# Side-chain swaps in a nanobody against a GNAT family N-acetyltransferase

The site on this GNAT family N-acetyltransferase from Bacillaceae poses a mixed chemical problem. Its helices place aromatic rings among acidic and basic side chains, and a nearby loop exposes backbone, so a binder must cover nonpolar surface without stranding polar groups. All complexes here are modeled, and every binding outcome is a prediction drawn from them.

Target sequence: MINLKPIETSIGKDVNALAEIYCGAFIGNDYTSEDLYEAKQTFIKHVTYPGFRGIKYINESEEILGFAYGYTSLPEQFYRNKLDGHLDEIEKNKWLQECFEFVELAVDVKSRQSGIGKQLHDYLLNYVNHDTSILTTSIDNFPAINLYKSREWQIIKRNVVLIPGTEPQIIMGKKLGATIEEIPHTY

Starting nanobody: EVQLVESGGGLVQAGGSLRLSCAASGRTNHHYLIGWFRQAPGKERTFVARIKYRKKDTYYADSVKGRFTISRDNAKNTVYLQMNSLKPEDTAIYYCAAMGLFITEKEWGYWGQGTQVTVSS

Predicted starting complex, target first:
């Protein structure tokens, strides 16, 4: 709670740290200044998307150790267009109506296995107002898949190639904020 | 600006071999994915093979597994496609392509002009 704060988007300061965490996690120790630039530009773009919500995890020195973010899934977005091509009408009606796209979850490699990823996930989704959330992850990313299953994500589709030549994905969905709608009229 | 230049295409008999090269130049020389697509006459462009930067992680279309090998020479910023046991069905224009770090945001964004491979029976 104390360690979890909104990503600061107005001055671009947090974006530099997010890019370093992302590149370290997904590329490794030998990422380049060009990798950092590409990551920064992508995050700068995403913070402008409707419904953007981002959470950072900080230590006592206010260093960012991890982050998670998403935005409203909209038909004009590149990624939503790919999802539409792989879901049938029943699946689209169930999952994509008021949908928060869970886009990135990254934890500094030195801080893994400390529960930061779960805290970022839970905190981020607790405050969005959407009916559902959707994500994709690589079919062989077992740590991420196990985390998402433990947080009540359901598998919608397996073995999906969203972009030719990229790794097969699992599409997962989660129902949000259903507790109030599940309370019966007993009063 | 990234430029991709293919070379090594040509005419070869069925069962033969060719090696294609893709030289990258320009603003960024460290793409996350680089690979090959091909387009046969009257057909859609289809995926052939790709390699990840820094992990030697390769991926092949089913139609070329065991016959084609993709490799990378980072010092020369060049990707190779070794094509063995060529079949007439492999006849196509072969395109080199590159994709940046965020695969969920873009299609393959950089393309070469292509090199013709013709496999005669």
């Amino acid at each position: 709670m104390i360690n979890l704060k909104p990503i600061e988007t107005s001055i671009g300061k947090d974006v530099n740290a997010l890019a370093e965490i992302y590149c370290g996690a997904f590329i490794g120790n030998d990422y380049t200044s060009e990798d950092l630039y590409e990551a920064k530009q992508t995050f700068i773009k995403h913070v402008t998307y409707p419904g953007f919500r981002g959470i950072k995890y900080i230590n006592e020195s206010e260093e960012i150790l991890g982050f998670a973010y998403g935005y409203t899934s909209l038909p004009e977005q590149f990624y939503r267009n790919k999802l539409d091509g792989h879901l049938d009408e029943i699946e689209k009606n169930k999952w994509l109506q008021e949908c928060f796209e869970f886009v990135e979850l990254a934890v500094d490699v030195k801080s893994r296995q400390s529960g930061i990823g779960k805290q970022l996930h839970d905190y981020l989704l607790n405050y969005v107002n959407h009916d559902t959330s959707i994500l994709t992850t690589s079919i062989d990313n077992f740590p991420a898949i196990n985390l998402y299953k433990s947080r009540e994500w359901q598998i919608i589709k397996r073995n999906v190639v969203l972009i030719p030549g990229t790794e097969p994905q699992i599409i997962m969905g989660k129902k949000l904020g259903a507790t109030i709608e599940e309370i019966p009229h007993t009063y | 600006e990234v430029q991709l230049v293919e070379s090594g295409g040509g005419l070869v008999q069925a069962g033969g071999s060719l090696r294609l090269s893709c030289a990258a130049s320009g603003r960024t020389n460290h793409h996350y994915l680089i690979g090959w697509f091909r387009q046969a006459p009257g057909k859609e462009r289809t995926f052939v093979a790709r390699i990840k930067y820094r992990k030697k992680d390769t991926y092949y279309a089913d139609s070329v597994k065991g016959r084609f090998t993709i490799s990378r020479d980072n010092a020369k910023n060049t990707v190779y496609l070794q094509m063995n046991s060529l079949k007439p069905e492999d006849t196509a224009i072969y395109y080199c392509a590159a994709m940046g770090l965020f695969i969920t945001e873009k299609e393959w964004g950089y393309w070469g002009q292509g090199t013709q491979v013709t496999v005669s029976s």

Numbering is sequential along each chain, not by an antibody scheme. Each step applies swaps to the working design, the best so far, and is compared with it.

## 1. K52→R/G100→S/E105→S

After K52→R/G100→S/E105→S, the binder is predicted to match the working design in affinity. In CDR2, R52 loses the lysine's salt bridge to target E167. In CDR3, S105 gives up the glutamate's bonds to target K45 and H46, while position 100 still only grazes target E38. These charge pairs appear dispensable here, and the swaps are not kept.

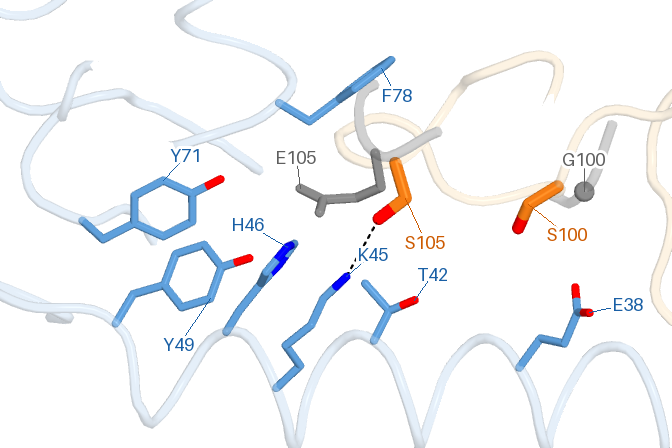
E105→S and G100→S near target E38, K45 and H46, with old side chains gray, new ones orange and target residues blue. Throughout, dashed lines are the polar contacts of just the one model drawn; the text goes by what most predictions agree on, which may be fewer bonds.

## 2. T28→Y/R54→M

Here T28→Y/R54→M is examined, and predicted binding is essentially unaffected. R54 in CDR2 forms a salt bridge and a backbone hydrogen bond with target D30, whereas methionine makes no lasting contact. Neither does Y28 in CDR1. Some packing on target P164 and G165 also goes, while binder F102 gains packing on target E38. The D30 pairing seems to contribute little, and the working design stands.

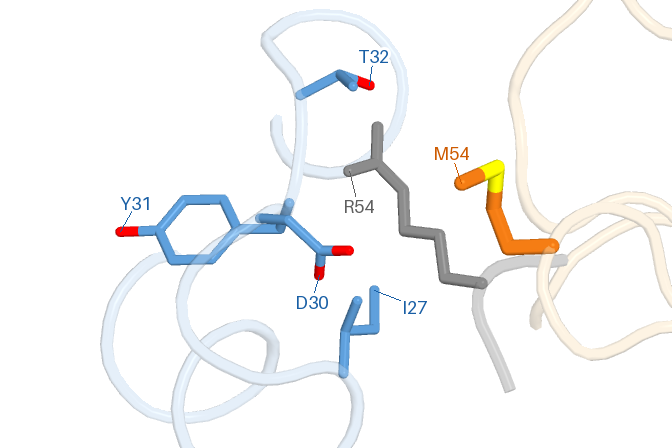
R54→M beside target I27, D30 and T32.

## 3. T28→I/G100→S/E105→D

For T28→I/G100→S/E105→D, the computed binding call is about unchanged. Aspartate, though shorter than glutamate, preserves the salt bridge to target K45 and the hydrogen bond to target H46. Binder I28 makes no lasting contact, and S100 remains marginal. Gains elsewhere, including a salt bridge from binder R50 to target E167, bring no net benefit, so nothing is carried forward.

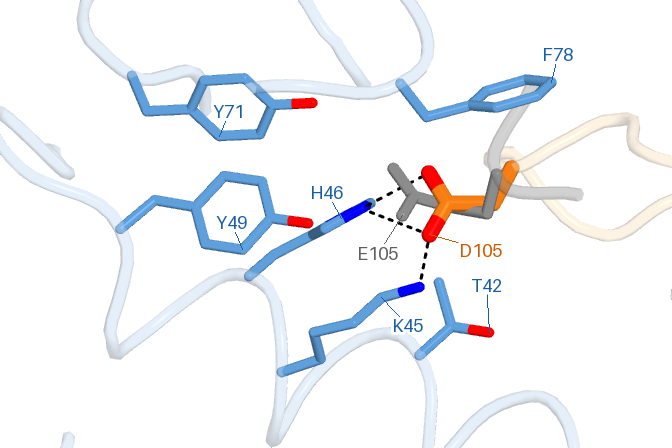
E105→D beside target T42, K45 and H46.

## 4. E105→F/K106→L

There is reason to expect that E105→F/K106→L makes binding weaker, and it is dropped. E105 pairs with target K45 and H46, while K106 only skims target F78 and I163. The variant has no reliable pose, so its contacts are unknown. Because serine is tolerated at 105 in step 1, the lost charge seems an insufficient explanation. A bulky ring may fit poorly there, or L106 may be responsible.

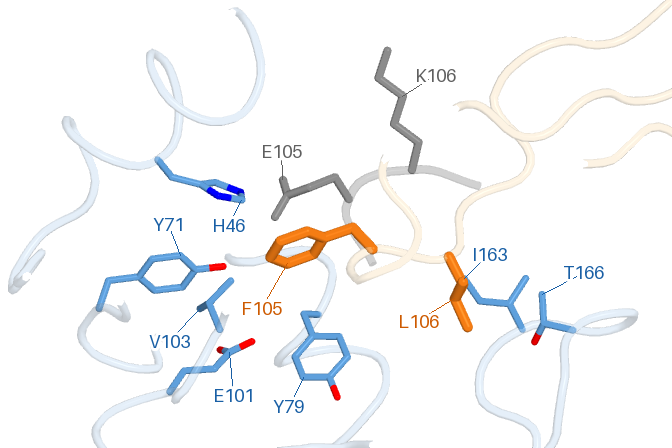
E105→F and K106→L with target H46, Y79 and I163.

## 5. R50→K/L101→N/T104→S

After R50→K/L101→N/T104→S, the binder shows a large predicted loss in affinity, and the set is rejected. In the working design, R50 hydrogen-bonds to the backbone of target G165, L101 lies against target Y22, I27 and E38, and T104 rests on target Y79. The variant cannot be placed with confidence. A polar amide in leucine's largely nonpolar setting is a plausible cause, but no swap is isolated.

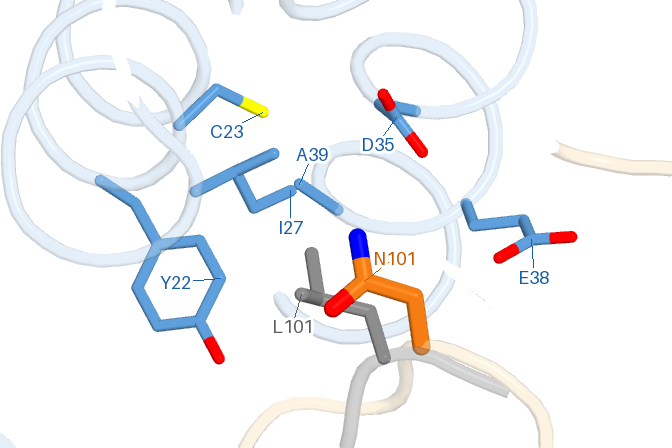
L101→N among target Y22, I27 and E38.

## 6. R27→V/T104→F

Here R27→V/T104→F is examined, and modeled binding stays about level. CDR1 residue 27 loses only a glancing contact with target E34. F104 gives up threonine's packing on target Y79 and finds no stable partner, which suggests that added nonpolar bulk is of little use unless it meets the target. Neither swap is retained.

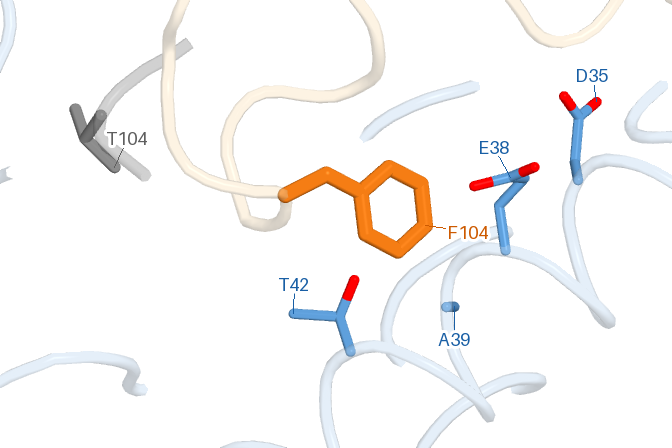
T104→F near target E38, A39 and T42, with the old binder overlaid on the new pose.

## 7. R27→Q/Y59→W

The prediction for R27→Q/Y59→W is little change in binding. Q27, like the arginine, just brushes target E34. In CDR2, the larger ring of W59 packs on target P168, whereas tyrosine packs on target G165. One loop contact appears simply to replace another, and the working design stays.

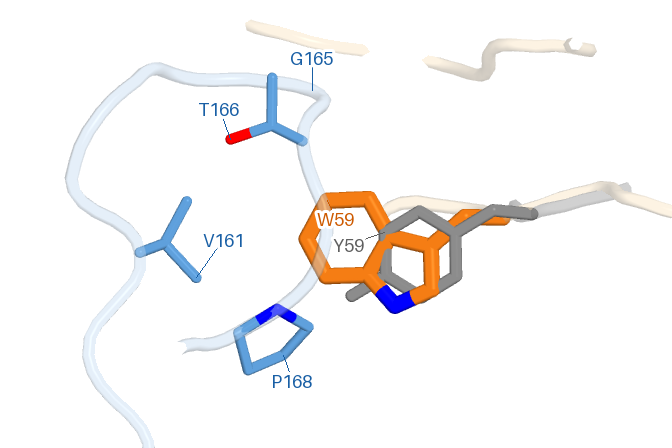
Y59→W beside target G165 and P168.

## 8. D57→R/L101→F

D57→R/L101→F is expected to make binding weaker and is discarded. D57 in CDR2 sits near the like charge of target E167, so arginine could in principle relieve repulsion, although it also adds positive charge near binder R50 and K52. Phenylalanine may be too large for leucine's place against target Y22 and I27. With no dependable pose, neither explanation can be checked.

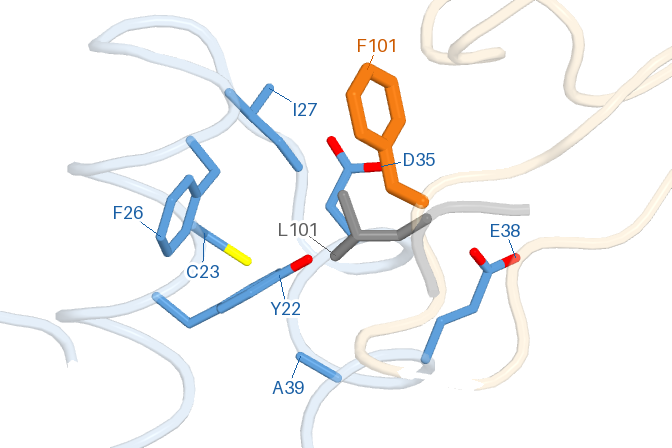
L101→F among target Y22, F26, I27 and E38.

## 9. G100→N/I103→L

After G100→N/I103→L, the binder shows a predicted gain in affinity, and the pose shifts. N100 hydrogen-bonds to target E38, which glycine only grazes. Residue 103 moves from target T166 to pack on E38, as binder L101 loses that contact. Binder F102 gains packing on target F26 and I27 and a backbone hydrogen bond to target Y22. The gain probably reflects this reseating of CDR3, and both swaps enter the working design.

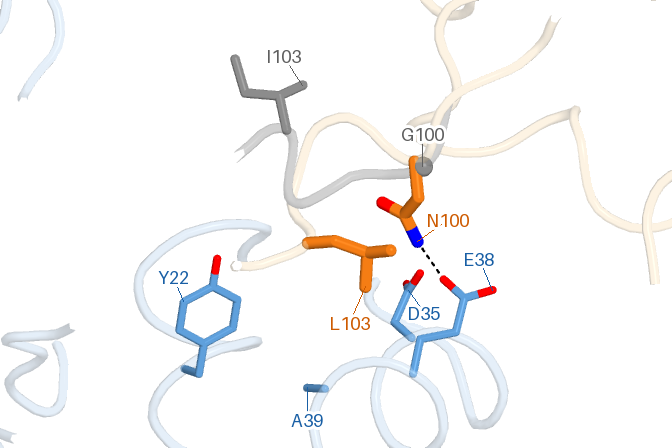
I103→L and G100→N near target Y22 and E38, with the old binder overlaid on the new pose.

## 10. R54→Y/E105→I/Y110→S

Here R54→Y/E105→I/Y110→S is examined. Predicted binding is greatly diminished, and the set is dropped. In the shifted pose, R54 has no lasting contact and Y110 only skims target E38. E105, however, bonds to target K45 and H46 and packs on target T42, F78 and Y79. The variant yields no trustworthy pose. As in step 4, a nonpolar side chain at 105 is suspect, though again it is not tested alone.

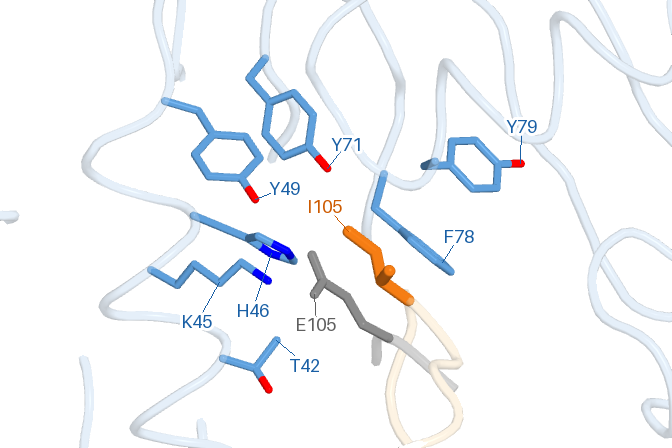
E105→I among target K45, H46, F78 and Y79.

## 11. Y32→H/L33→S/W108→Y

For Y32→H/L33→S/W108→Y, the computed call is much weaker binding, so the working design stands. Y32 in CDR1 hydrogen-bonds to target E38, and W108 in CDR3 to the backbone of target P164. L33 makes little contact but may support the binder's loops. No reliable pose emerges. Altered hydrogen-bond geometry or lost internal packing could each account for the result.

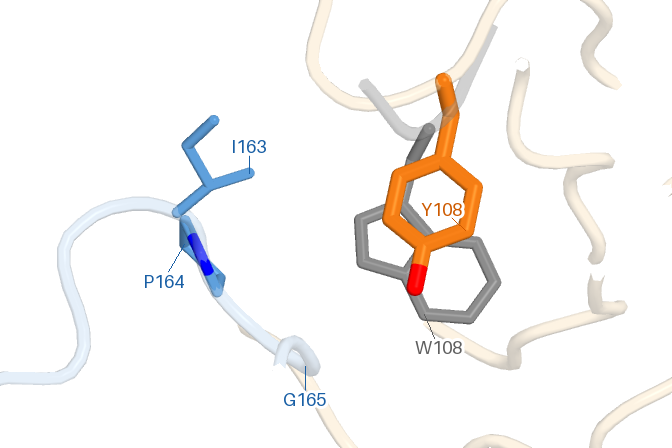
W108→Y beside target I163, P164 and G165.

## 12. E105→D/K106→S/E107→D

There is reason to expect that E105→D/K106→S/E107→D makes binding stronger, and all three are carried forward. D105 keeps the bonds to target K45 and H46, while S106 stays peripheral. D107 still packs on target F78 and restores a salt bridge to target K82 that E107 lacks in the shifted pose. Shorter acids may suit this arrangement. E105→D also occurs in step 3 without a gain, so any benefit from it probably depends on context.

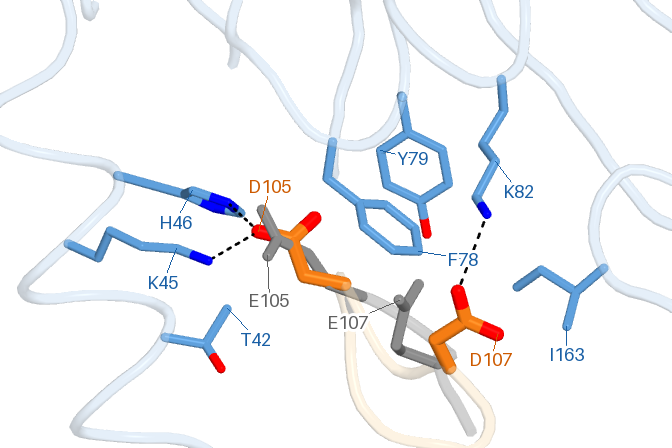
E105→D and E107→D with target K45, H46, F78 and K82.

## 13. H31→N/T104→Y

After H31→N/T104→Y, predicted affinity is on a par with the working design. N31 in CDR1 retains histidine's packing on target I27 and its hydrogen bond to target D35. Y104 trades threonine's hydrogen bonds to target Y22 and E104 for one to target E101, and packs on target H46, Y79 and V103. The exchange appears roughly even and is not adopted.

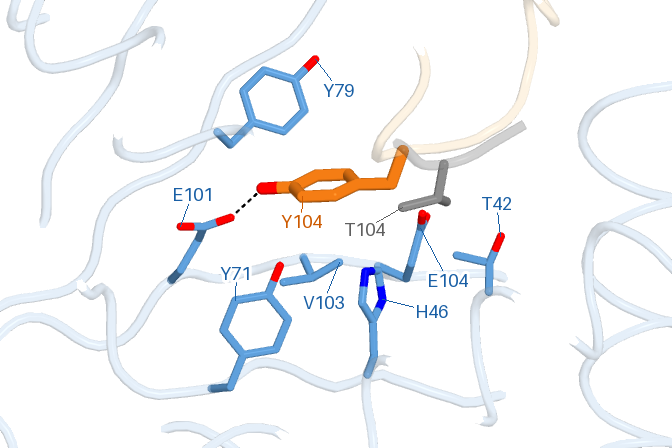
T104→Y among target H46, Y79, E101 and V103.

## 14. H30→S/H31→N/L103→G

Here H30→S/H31→N/L103→G is examined. Modeled binding is diminished, and the swaps are discarded. S30 gains hydrogen bonds to target D35, but N31 now only brushes target D35 and I27. G103 loses leucine's packing on target E38, and binder F102 loses its packing on target F26 and its backbone bond to target Y22. Since H31→N is tolerated in step 13, a plausible cause is that flexible glycine unseats CDR3, although S30 may contribute.

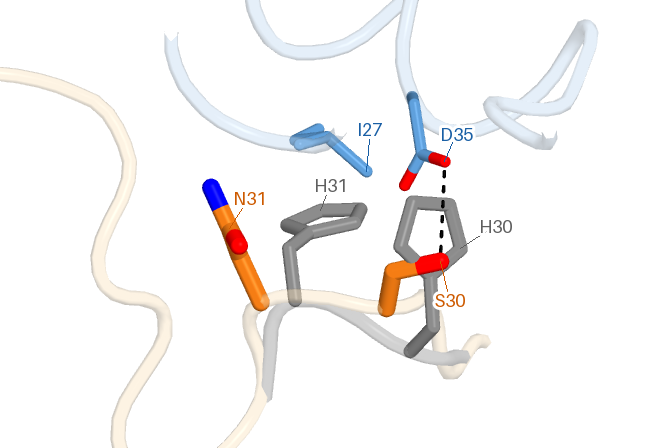
H31→N and H30→S beside target I27 and D35, with the old binder overlaid on the new pose.

## 15. N29→A/R54→H/T104→L

The prediction for N29→A/R54→H/T104→L is improved binding, and the set is kept. Neither A29 nor H54 holds a target contact. L104 gives up threonine's contacts with target T42, H46, Y79 and E104, packs on target Y22 and F43, and hydrogen-bonds to Y22 through its backbone. Binder D105 adds packing on target T42. Leucine's fit against the two rings is the likeliest source of the gain, though it is not isolated.

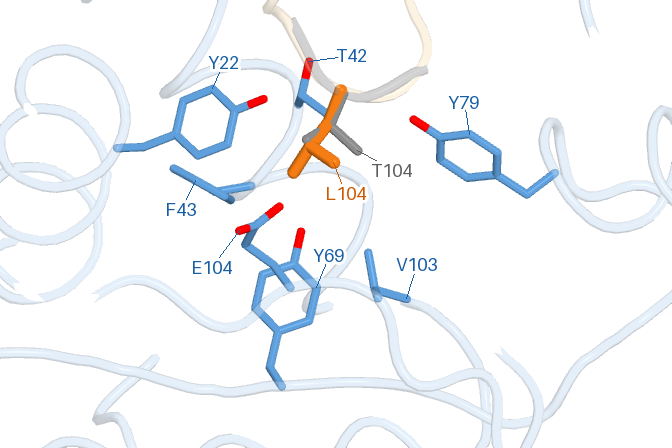
T104→L among target Y22, F43 and Y79.

## The resulting design

The best design combines the swaps of steps 9, 12 and 15. It is predicted to bind far better than the starting nanobody, with a confidently modeled interface.

Final sequence: EVQLVESGGGLVQAGGSLRLSCAASGRTAHHYLIGWFRQAPGKERTFVARIKYHKKDTYYADSVKGRFTISRDNAKNTVYLQMNSLKPEDTAIYYCAAMNLFLLDSDWGYWGQGTQVTVSS

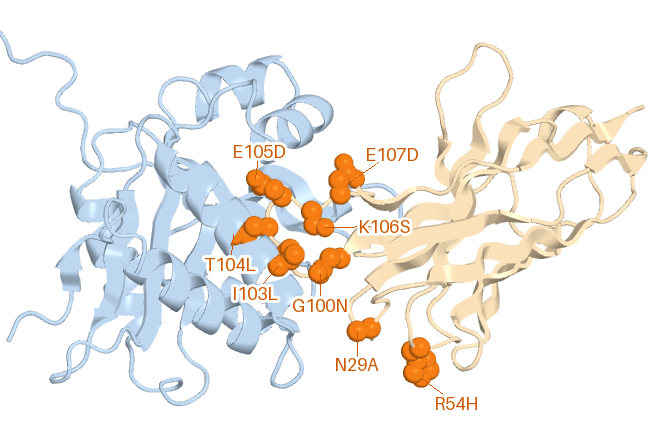
The final complex, with the target pale blue, the binder pale orange and side chains that differ from the start as orange spheres.

## What this target wants

The predictions favor an interface carried by CDR3, with a nonpolar center. Binder F102 lies on target F26 and I27, L103 on target E38 and A39, and L104 on target Y22 and F43. Leucine seems to suit 104, where sets containing aromatic rings bring no gain. Beside this center, short acids at binder 105 and 107 meet target K45, H46 and K82.

The target loop from I163 to E167 is held by binder F47, Y59 and M99 through packing, by R50 and W108 through hydrogen bonds to its backbone, and by R50 and K52 through salt bridges. Binder positions 27, 28 and 54 appear permissive.

The predictions disfavor sets that put a large nonpolar residue at binder 105, put glycine at 103, or replace L101, R50 or the group Y32, L33 and W108. Each caution rests on combined swaps, so the responsible residue remains an inference.